# Replacements in a minibinder against a TerB family protein

The target was a TerB family tellurite resistance protein from Myxococcota.

Target sequence: MWPAFLRAVGLFDFLRAPSADDNDLVLLRAVRREMGAAPEDDAKIVAAVVGLLGQVAYWDRPYLPEEKAPIRNALAHVDELSPGGIENILRTLHNSISKIAEHEAREYARFLKELADRDLRLYVLDLLLDVAAADQNVSVAEMSLIRRLTEALGLSQAEYNASQARHEAHLASRRV

Starting binder sequence: NKQYTEEEMATYLLTYFSENVPQPDALNTFANRVADFESQFDDKDDYKAFQDYVYDEADKIEKAWKKRAAQ

Predicted complex (target, then binder):
């Protein structure tokens, strides 16, 4: 089952250490620090979810408190994070939002495409639409961003349309 | 079958959006119609460029509307 190169597992694990590019990711460093001994791939997935939700929240409007609730709720499902750890991650997101949204988000989309299963990627798409539509109609700029993120996550137009239709029904049920 | 130029498709999409902003369903309808036009393109890169163009123009339309509404 295991290839012969796994006999050098210690050397192979050493070579898989985080790259210098990963160490330049402000949000990933904060998430990694707060998740302790959790696997690196788990830290990358968590950072990617937070980073993309933050990007949508930042993109075309003021970063609003109601947009934090989806992010906080997602982090609350991570067993490795204490309540204080969650608040530290949210503080890092807030303090570095322009860098994260403008310069780190591409890597976070790549992390999810490479590491997350399709159900998790679809769940993230639903969250992105929820953040964009928090207490306001989704802007063209936000929809254009989410369309590009859907593609970057390796999701289809049909999957985007289904998520958009669920979101549209949710807004209608809340009444204007 | 249904063969439209990019100019015809863009005019259709942007005229619709211009006439219907800020109605709550205008953007969702616009997005669905852009998706429906994917079949008009043989090349995915041409469709992506078309999408980028019409979304950029729709963004300008929406921002102009919001600016006038704030006066």
């Amino acid at each position: 089952m295991w290839p012969a190169f796994l006999r050098a597992v210690g050397l192979f694990d050493f070579l898989r250490a985080p790259s210098a590019d990963d160490n330049d990711l402000v949000l990933l460093r904060a998430v990694r620090r707060e998740m302790g001994a959790a696997p690196e791939d788990d830290a990358k997935i968590v950072a990617a979810v937070v980073g993309l939700l933050g990007q949508v929240a930042y993109w075309d409007r003021p970063y609003l408190p109601e947009e934090k609730a989806p992010i906080r709720n997602a982090l609350a499902h991570v067993d490795e994070l204490s309540p204080g750890g969650i608040e530290n991650i949210l503080r890092t997101l807030h303090n570095s939002i322009s860098k994260i949204a403008e310069h780190e988000a591409r890597e976070y989309a790549r992390f999810l495409k490479e590491l997350a299963d399709r159900d998790l990627r679809l769940y993230v798409l639903d969250l992105l639409l929820d953040v964009a539509a928090a207490d306001q109609n989704v802007s063209v700029a936000e929809m254009s961003l989410i369309r590009r993120l859907t593609e970057a996550l390796g999701l289809s137009q049909a999957e985007y349309n289904a998520s958009q239709a669920r979101h549209e029904a949710h807004l209608a049920s809340r009444r204007v | 079958n249904k063969q439209y130029t990019e100019e015809e498709m863009a005019t259709y999409l942007l005229t619709y959006f211009s006439e219907n902003v800020p109605q709550p369903d205008a953007l969702n309808t616009f997005a669905n119609r852009v998706a429906d036009f994917e079949s008009q393109f043989d090349d995915k890169d041409d469709y992506k460029a078309f999408q980028d163009y019409v979304y950029d123009e729709a963004d300008k339309i929406e921002k102009a509307w919001k600016k006038r509404a704030a006066q």

All structures and changes in binding described here were predicted by computation, not measured.

## p.Asp25Glu + p.Ala35Trp + p.Lys48Met

The binder with these replacements was expected to bind more avidly than the starting sequence. In binder helix 2, Ala35 had only grazed the target, whereas the broad Trp35 ring packed against target Gln157 and Tyr160. In helix 3, Met48 gave up lysine's salt bridge to target Glu151 but packed against that residue and Arg148. The pose shifted, and binder Lys44 took over the bridge. Position 25 made no steady contact before or after. Added packing plausibly helped, although no replacement was isolated. This variant became the parent sequence.

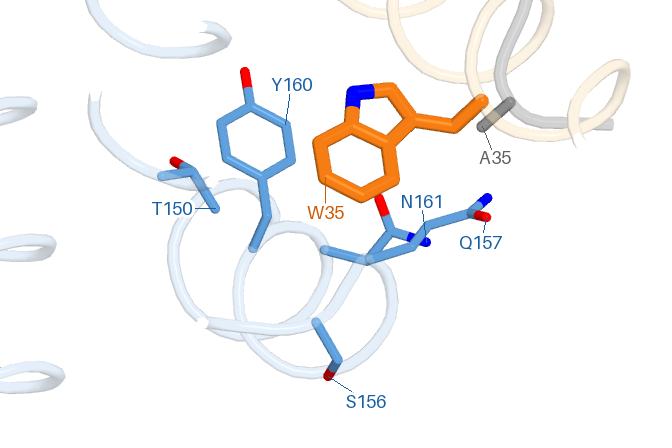
The p.Ala35Trp site, with the old side chain gray, the new one orange, and target residues including Gln157 and Tyr160 blue. The close-ups each come from a single predicted structure, whose polar contacts are dashed; the text follows the consensus of the predictions, so the two can differ.

## p.Asn32Asp + p.Met48Lys

The takeaway for this pair was that predicted binding deteriorated sharply, with no reliable pose. Binder Asn32 had lightly touched target Asn161 and Gln164, while Met48 had packed against target Arg148 and Glu151. Restoring lysine put a positive charge near Arg148, but the starting binder had accommodated that, so it was an incomplete explanation.

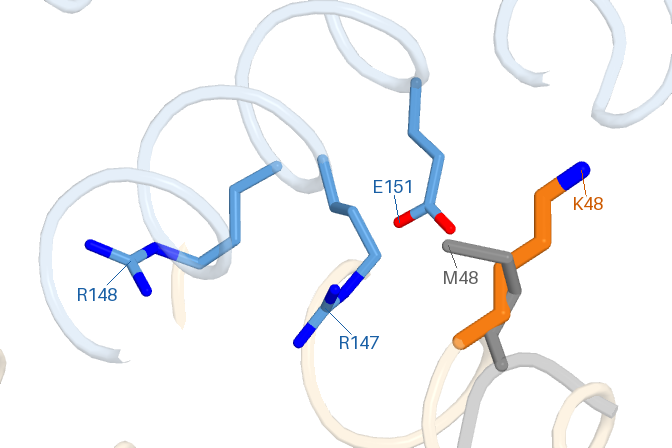
The p.Met48Lys site with target Arg147, Arg148 and Glu151.

## p.Asn32Asp + p.Ser39Asp + p.Trp65Tyr

According to the model, this variant likely diminished binding. The pose shifted, and binder position 32 lost its faint contacts; positions 39 and 65 had no steady contact before or after. These small changes did not explain the decline.

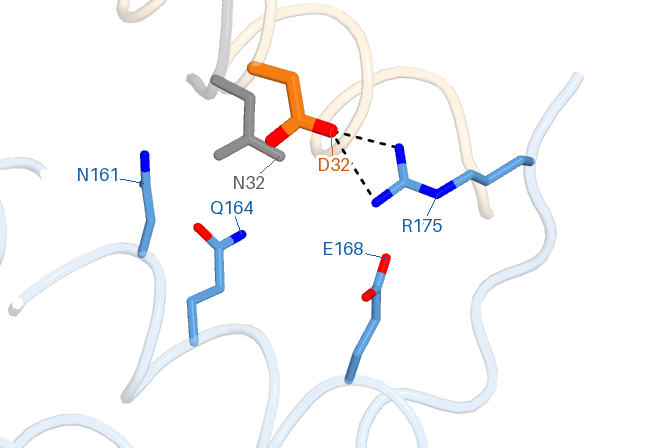
The p.Asn32Asp site with target Asn161, Gln164, Glu168 and Arg175.

## p.Asn32Asp + p.Lys44Glu

These replacements were predicted to strongly disfavor complex formation. Binder Asp32 gained a salt bridge to target Arg147, but the charge reversal at 44 removed the bridge to target Glu151. In the shifted pose, binder Phe17 left target Val140 and binder Leu27 left target Met143. The new ion pair apparently could not offset these losses.

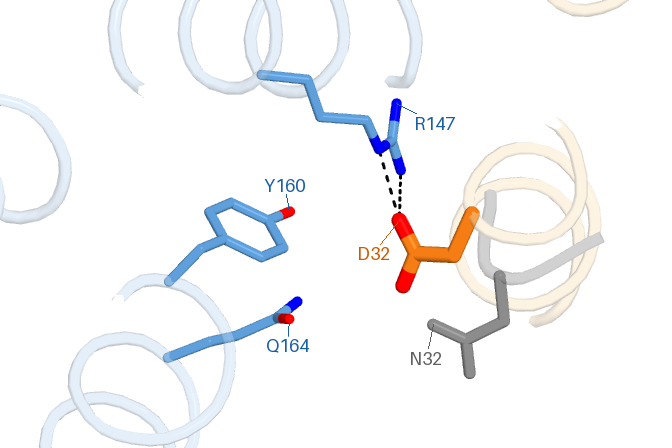
The p.Asn32Asp site with target Arg147, Tyr160 and Gln164, the old binder overlaid on the new pose.

## p.Asn28Lys + p.Met48Glu

Modeling suggested that this variant lost much of its affinity. In helix 2, Lys28 traded asparagine's hydrogen bond to target Gln164 for a salt bridge to target Glu168. Binder Glu48, however, placed a negative charge beside target Glu151, where methionine had packed. Repulsion may have driven the accompanying shift, which broke the salt bridges from binder Lys44 to target Glu151 and binder Lys63 to target Asp60.

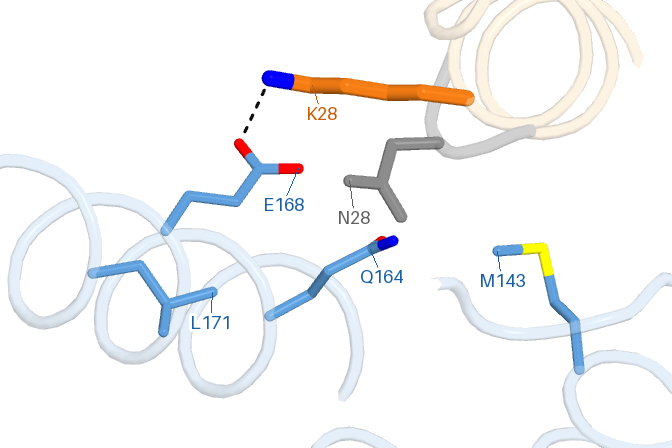
The p.Asn28Lys site with target Met143, Gln164, Glu168 and Leu171.

## p.Ala31Leu + p.Asp59Leu + p.Glu62Tyr

Once these replacements were made, the predicted interaction was severely undermined, leaving no dependable pose. Binder Asp59 and Glu62 had packed on target Val140 from helix 3, and Glu62 had hydrogen-bonded to its backbone. Leu59 removed a like charge near target Asp60, but losing the Glu62 carboxylate, or crowding target Met143 with binder Leu31, may have cost more.

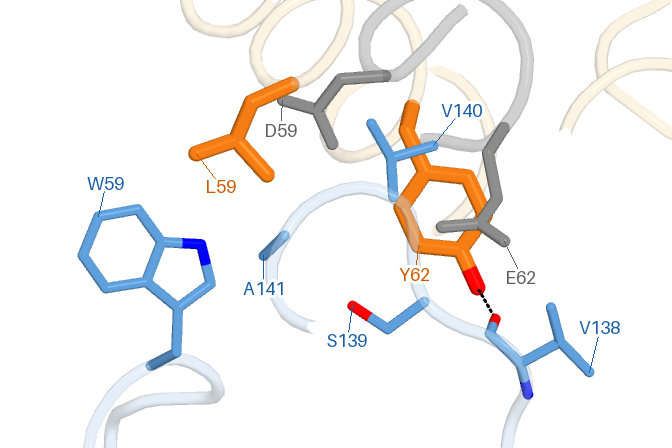
The p.Glu62Tyr and p.Asp59Leu sites with target Trp59 and Val138 through Ala141.

## p.Asn28Thr + p.Trp35Tyr + p.Met48Glu

This binder was expected to bind far less avidly than the parent sequence. Thr28 packed on target Glu168 instead of hydrogen-bonding to Gln164. The smaller Tyr35 ring kept target Gln157 but exchanged Tyr160 for Asn161. Binder Glu48 again sat near target Glu151, and the same two salt bridges disappeared, which strengthened the case for repulsion.

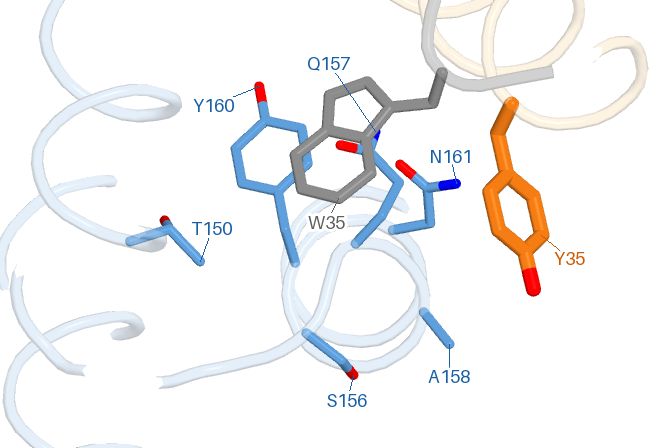
The p.Trp35Tyr site with target residues including Gln157, Tyr160 and Asn161.

## p.Asn1Gln + p.Glu38Lys

For this pair, the upshot was that predicted binding improved. Neither new side chain made steady contact, and binder Glu38 had only brushed target Gln157, so the effect was presumably indirect. The pose shifted: binder Asn28 gained a hydrogen bond to target Arg147, and binder Ala31 packed on target Met143 and Arg147. Binder Lys44 and Met48 left target Glu151, and binder Tyr55 left target Arg147. This variant became the parent sequence.

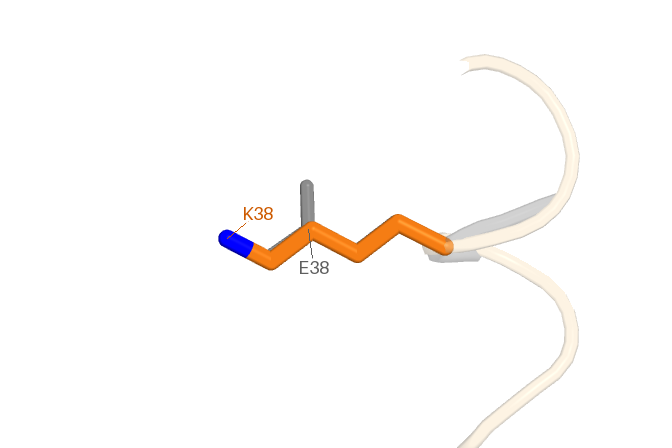
The p.Glu38Lys site, the old binder overlaid on the new pose, with no target residue close enough to draw.

## p.Phe17Glu + p.Leu27Phe + p.Tyr55Pro

From what the model said, this variant likely weakened binding greatly, and no credible pose emerged. Phe17, in helix 1, and Leu27, in helix 2, had both covered target Val140, so adding charge and bulk there probably spoiled a hydrophobic fit. Proline also threatened helix 3, where Tyr55 had rested on target Ser144.

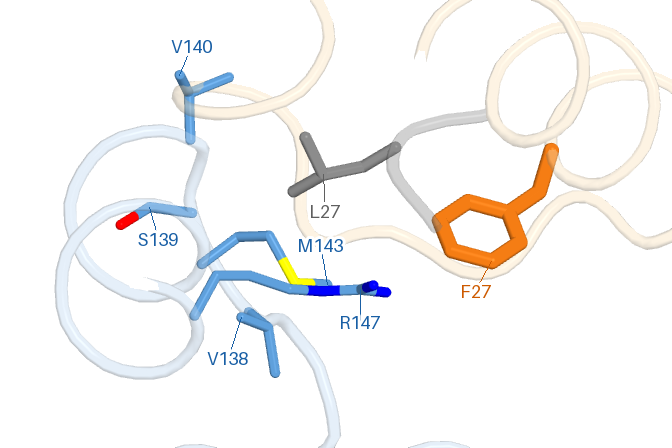
The p.Leu27Phe site with target Ser139, Val140 and Met143, the variant overlaid on the parent's pose.

## p.Ala31Lys + p.Met48Phe

The model indicated that this pair strongly disfavored complex formation, and its placement was uncertain. Binder Ala31 had fitted against target Met143 and Arg147, where a long, positive lysine risked both crowding and repulsion. Binder Met48 now only skimmed target Leu15 and Arg148, leaving the ring's effect unclear.

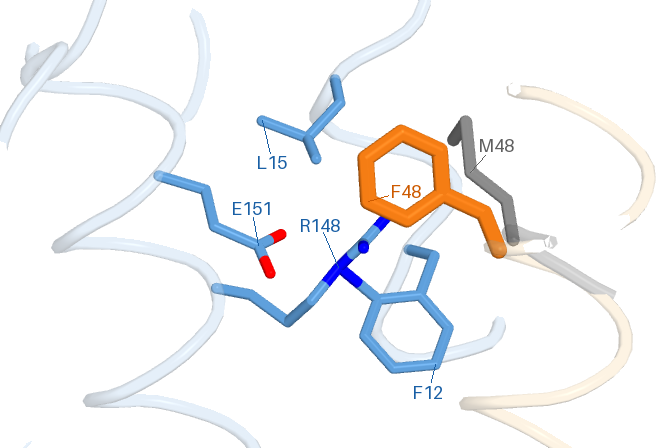
The p.Met48Phe site with target Phe12, Leu15, Arg148 and Glu151, the variant overlaid on the parent's pose.

## p.Trp35Arg + p.Asp52Phe

Modeling suggested a large loss of affinity, without a trustworthy pose. In the parent sequence, Trp35 packed on target Arg147, Thr150, Glu151, Gln157 and Tyr160, and hydrogen-bonded to Glu151. A flexible, charged arginine probably could not substitute for that broad ring. In helix 3, Phe52 added bulk where aspartate had already touched target Phe12.

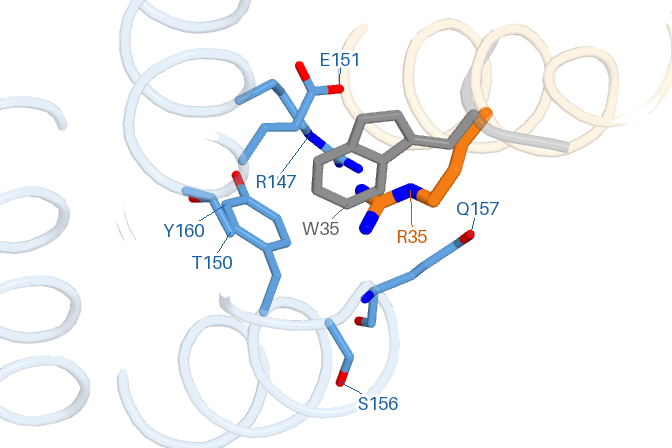
The p.Trp35Arg site with target Arg147, Glu151 and Tyr160, the variant overlaid on the parent's pose.

## p.Gln1Asn + p.Trp35Pro

With these replacements, the modeled interaction was badly undermined and no pose was convincing. Position 1 merely regained its starting residue, at a terminus without steady contact. Pro35 was the likelier cause, since it removed the ring and could distort helix 2.

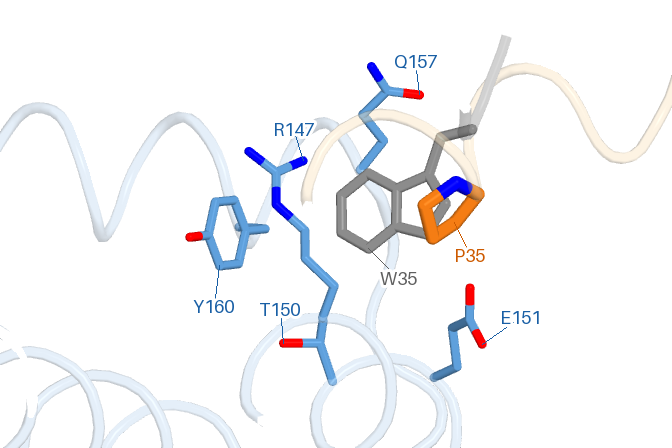
The p.Trp35Pro site with target Thr150, Gln157 and Tyr160, the variant overlaid on the parent's pose.

## p.Leu27Asp + p.Asp52Thr + p.Tyr55Val

This variant was predicted to bind much less avidly than the parent sequence and could not be placed reliably. Binder Leu27 had packed on target Ser139, Val140 and Met143, a largely nonpolar patch ill suited to a carboxylate. Thr52 and Val55, both branched near the backbone, may also have weakened helix 3.

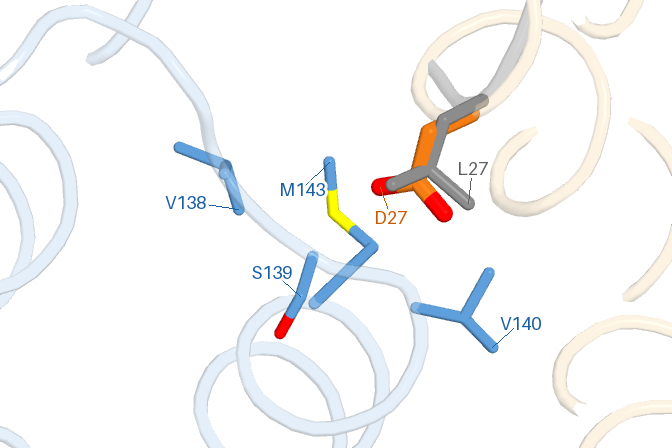
The p.Leu27Asp site with target Ser139, Val140 and Met143, the variant overlaid on the parent's pose.

## p.Asp36Arg + p.Asp52Asn

Here the takeaway was a steep fall in predicted binding, with no settled pose. Binder Asp36 had only grazed target Gln157, and binder Asp52 had packed on target Phe12, which explained little. Losing two negative charges may have mattered against a target face bearing Arg147 and Arg148.

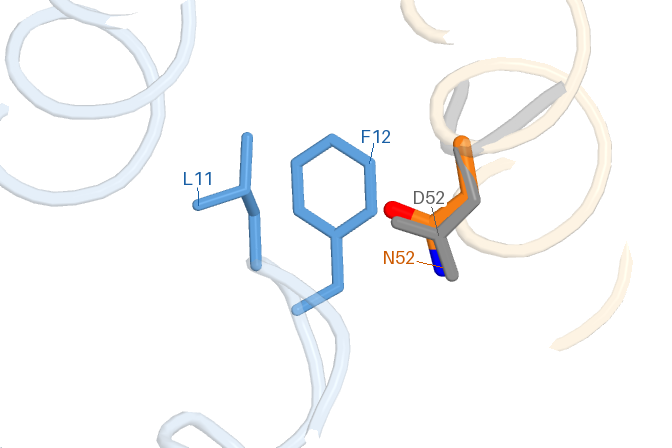
The p.Asp52Asn site with target Leu11 and Phe12, the variant overlaid on the parent's pose.

## p.Leu27Tyr + p.Ala31Trp + p.Asp52Tyr

By the model's account, these replacements likely diminished binding greatly, and the pose was unresolved. Binder Leu27 and Ala31, one helical turn apart, had both packed on target Met143. Two large rings there, with a third near target Phe12, probably overfilled the interface.

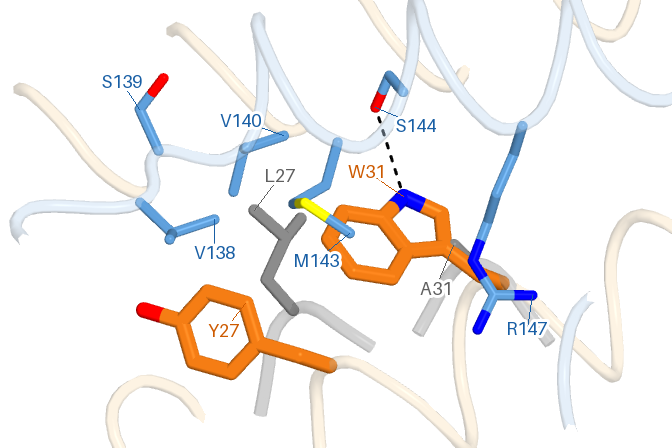
The p.Ala31Trp and p.Leu27Tyr sites with target Val140, Met143 and Arg147.

## p.Leu27Ile + p.Tyr55His

This pair was computed to disfavor complex formation heavily, yielding no reliable pose. Binder Ile27 stayed hydrophobic but branched differently, while His55 offered a smaller, more polar ring toward target Ser144. Shape apparently mattered at one or both sites.

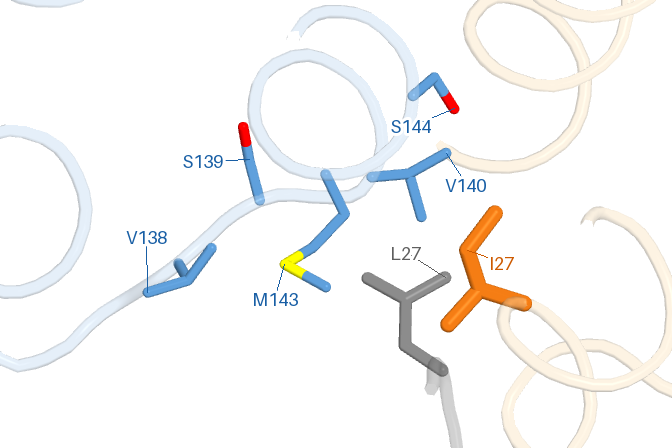
The p.Leu27Ile site with target Ser139, Val140 and Met143.

## p.Asn32Arg + p.Trp35Ala

Modeling suggested that the binder lost a great deal of affinity. Arg32 made no steady contact, whereas asparagine had hydrogen-bonded to target Arg147. Ala35 retained only target Gln157 from the ring's broad footprint. The pose shifted, and binder Lys44 and Met48 returned to target Glu151, but binder Asn28 and Ala31 lost their contacts with target Arg147. Both replacements plausibly loosened helix 2's hold.

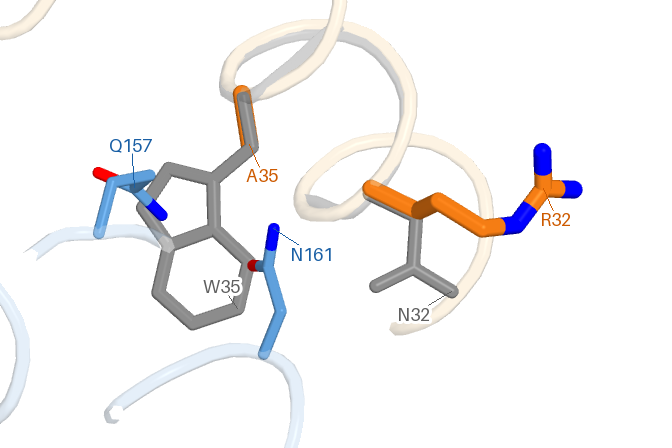
The p.Trp35Ala and p.Asn32Arg sites with target Gln157 and Asn161, the old binder overlaid on the new pose.

## p.Leu27Ala + p.Asn28Arg + p.Asp59Ser

Once these replacements were made, the predicted interaction was greatly weakened and its geometry uncertain. Binder Ala27 and Ser59 shortened two side chains that had packed on target Val140. Binder Asn28 had hydrogen-bonded to target Arg147 and Gln164, so arginine there risked repulsion from Arg147.

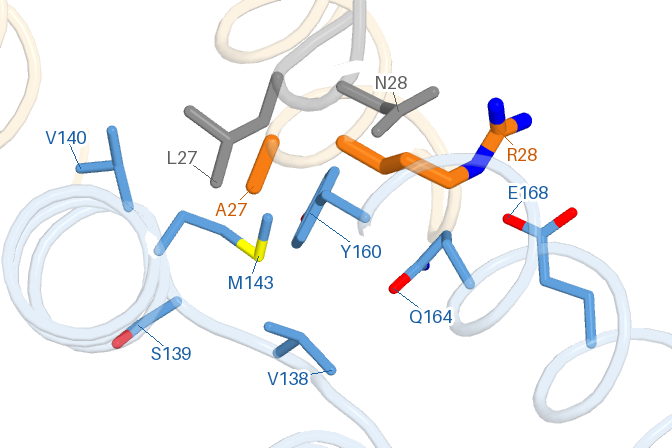
The p.Leu27Ala and p.Asn28Arg sites with target Val140, Met143 and Gln164.

## What the predictions favored for this target

The best design carried p.Asn1Gln + p.Asp25Glu + p.Ala35Trp + p.Glu38Lys + p.Lys48Met. It was predicted to bind far better than the starting binder, with a confidently modeled interface.

Final binder sequence: QKQYTEEEMATYLLTYFSENVPQPEALNTFANRVWDFKSQFDDKDDYMAFQDYVYDEADKIEKAWKKRAAQ

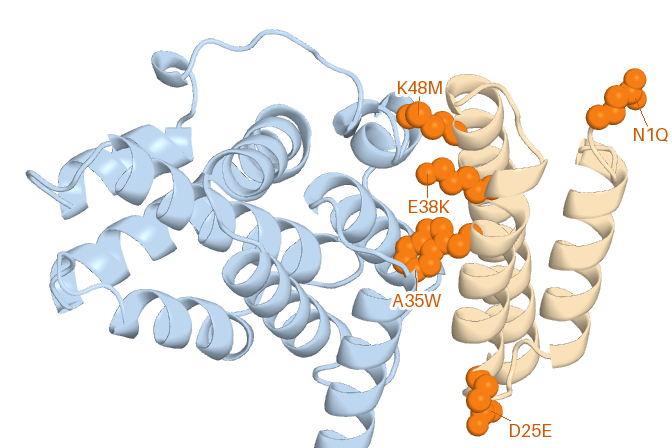
The final complex, with the target pale blue, the binder pale orange, and side chains that differ from the start as orange spheres.

Because replacements always came in groups, the preferences at single positions remained inferences. The predictions favored a close-fitting cover over target Val140: hydrophobic binder Phe17, Leu27 and Ala58, flanked by Asp59 and by Glu62 with its backbone hydrogen bond. Around target Arg147, they favored a small binder Ala31, neutral hydrogen-bonding Asn28 and Asn32, and a large Trp35 ring reaching across to target Tyr160. Along helix 3, Gln51 hydrogen-bonded to target Arg148 and Glu151, Asp52 met target Phe12, and aromatic Tyr55 met target Ser144.

The predictions argued against bulk at binder position 31, departures from Leu27 or Trp35, positive side chains facing target Arg147, glutamate at binder position 48 near target Glu151, and proline within the contacting helices.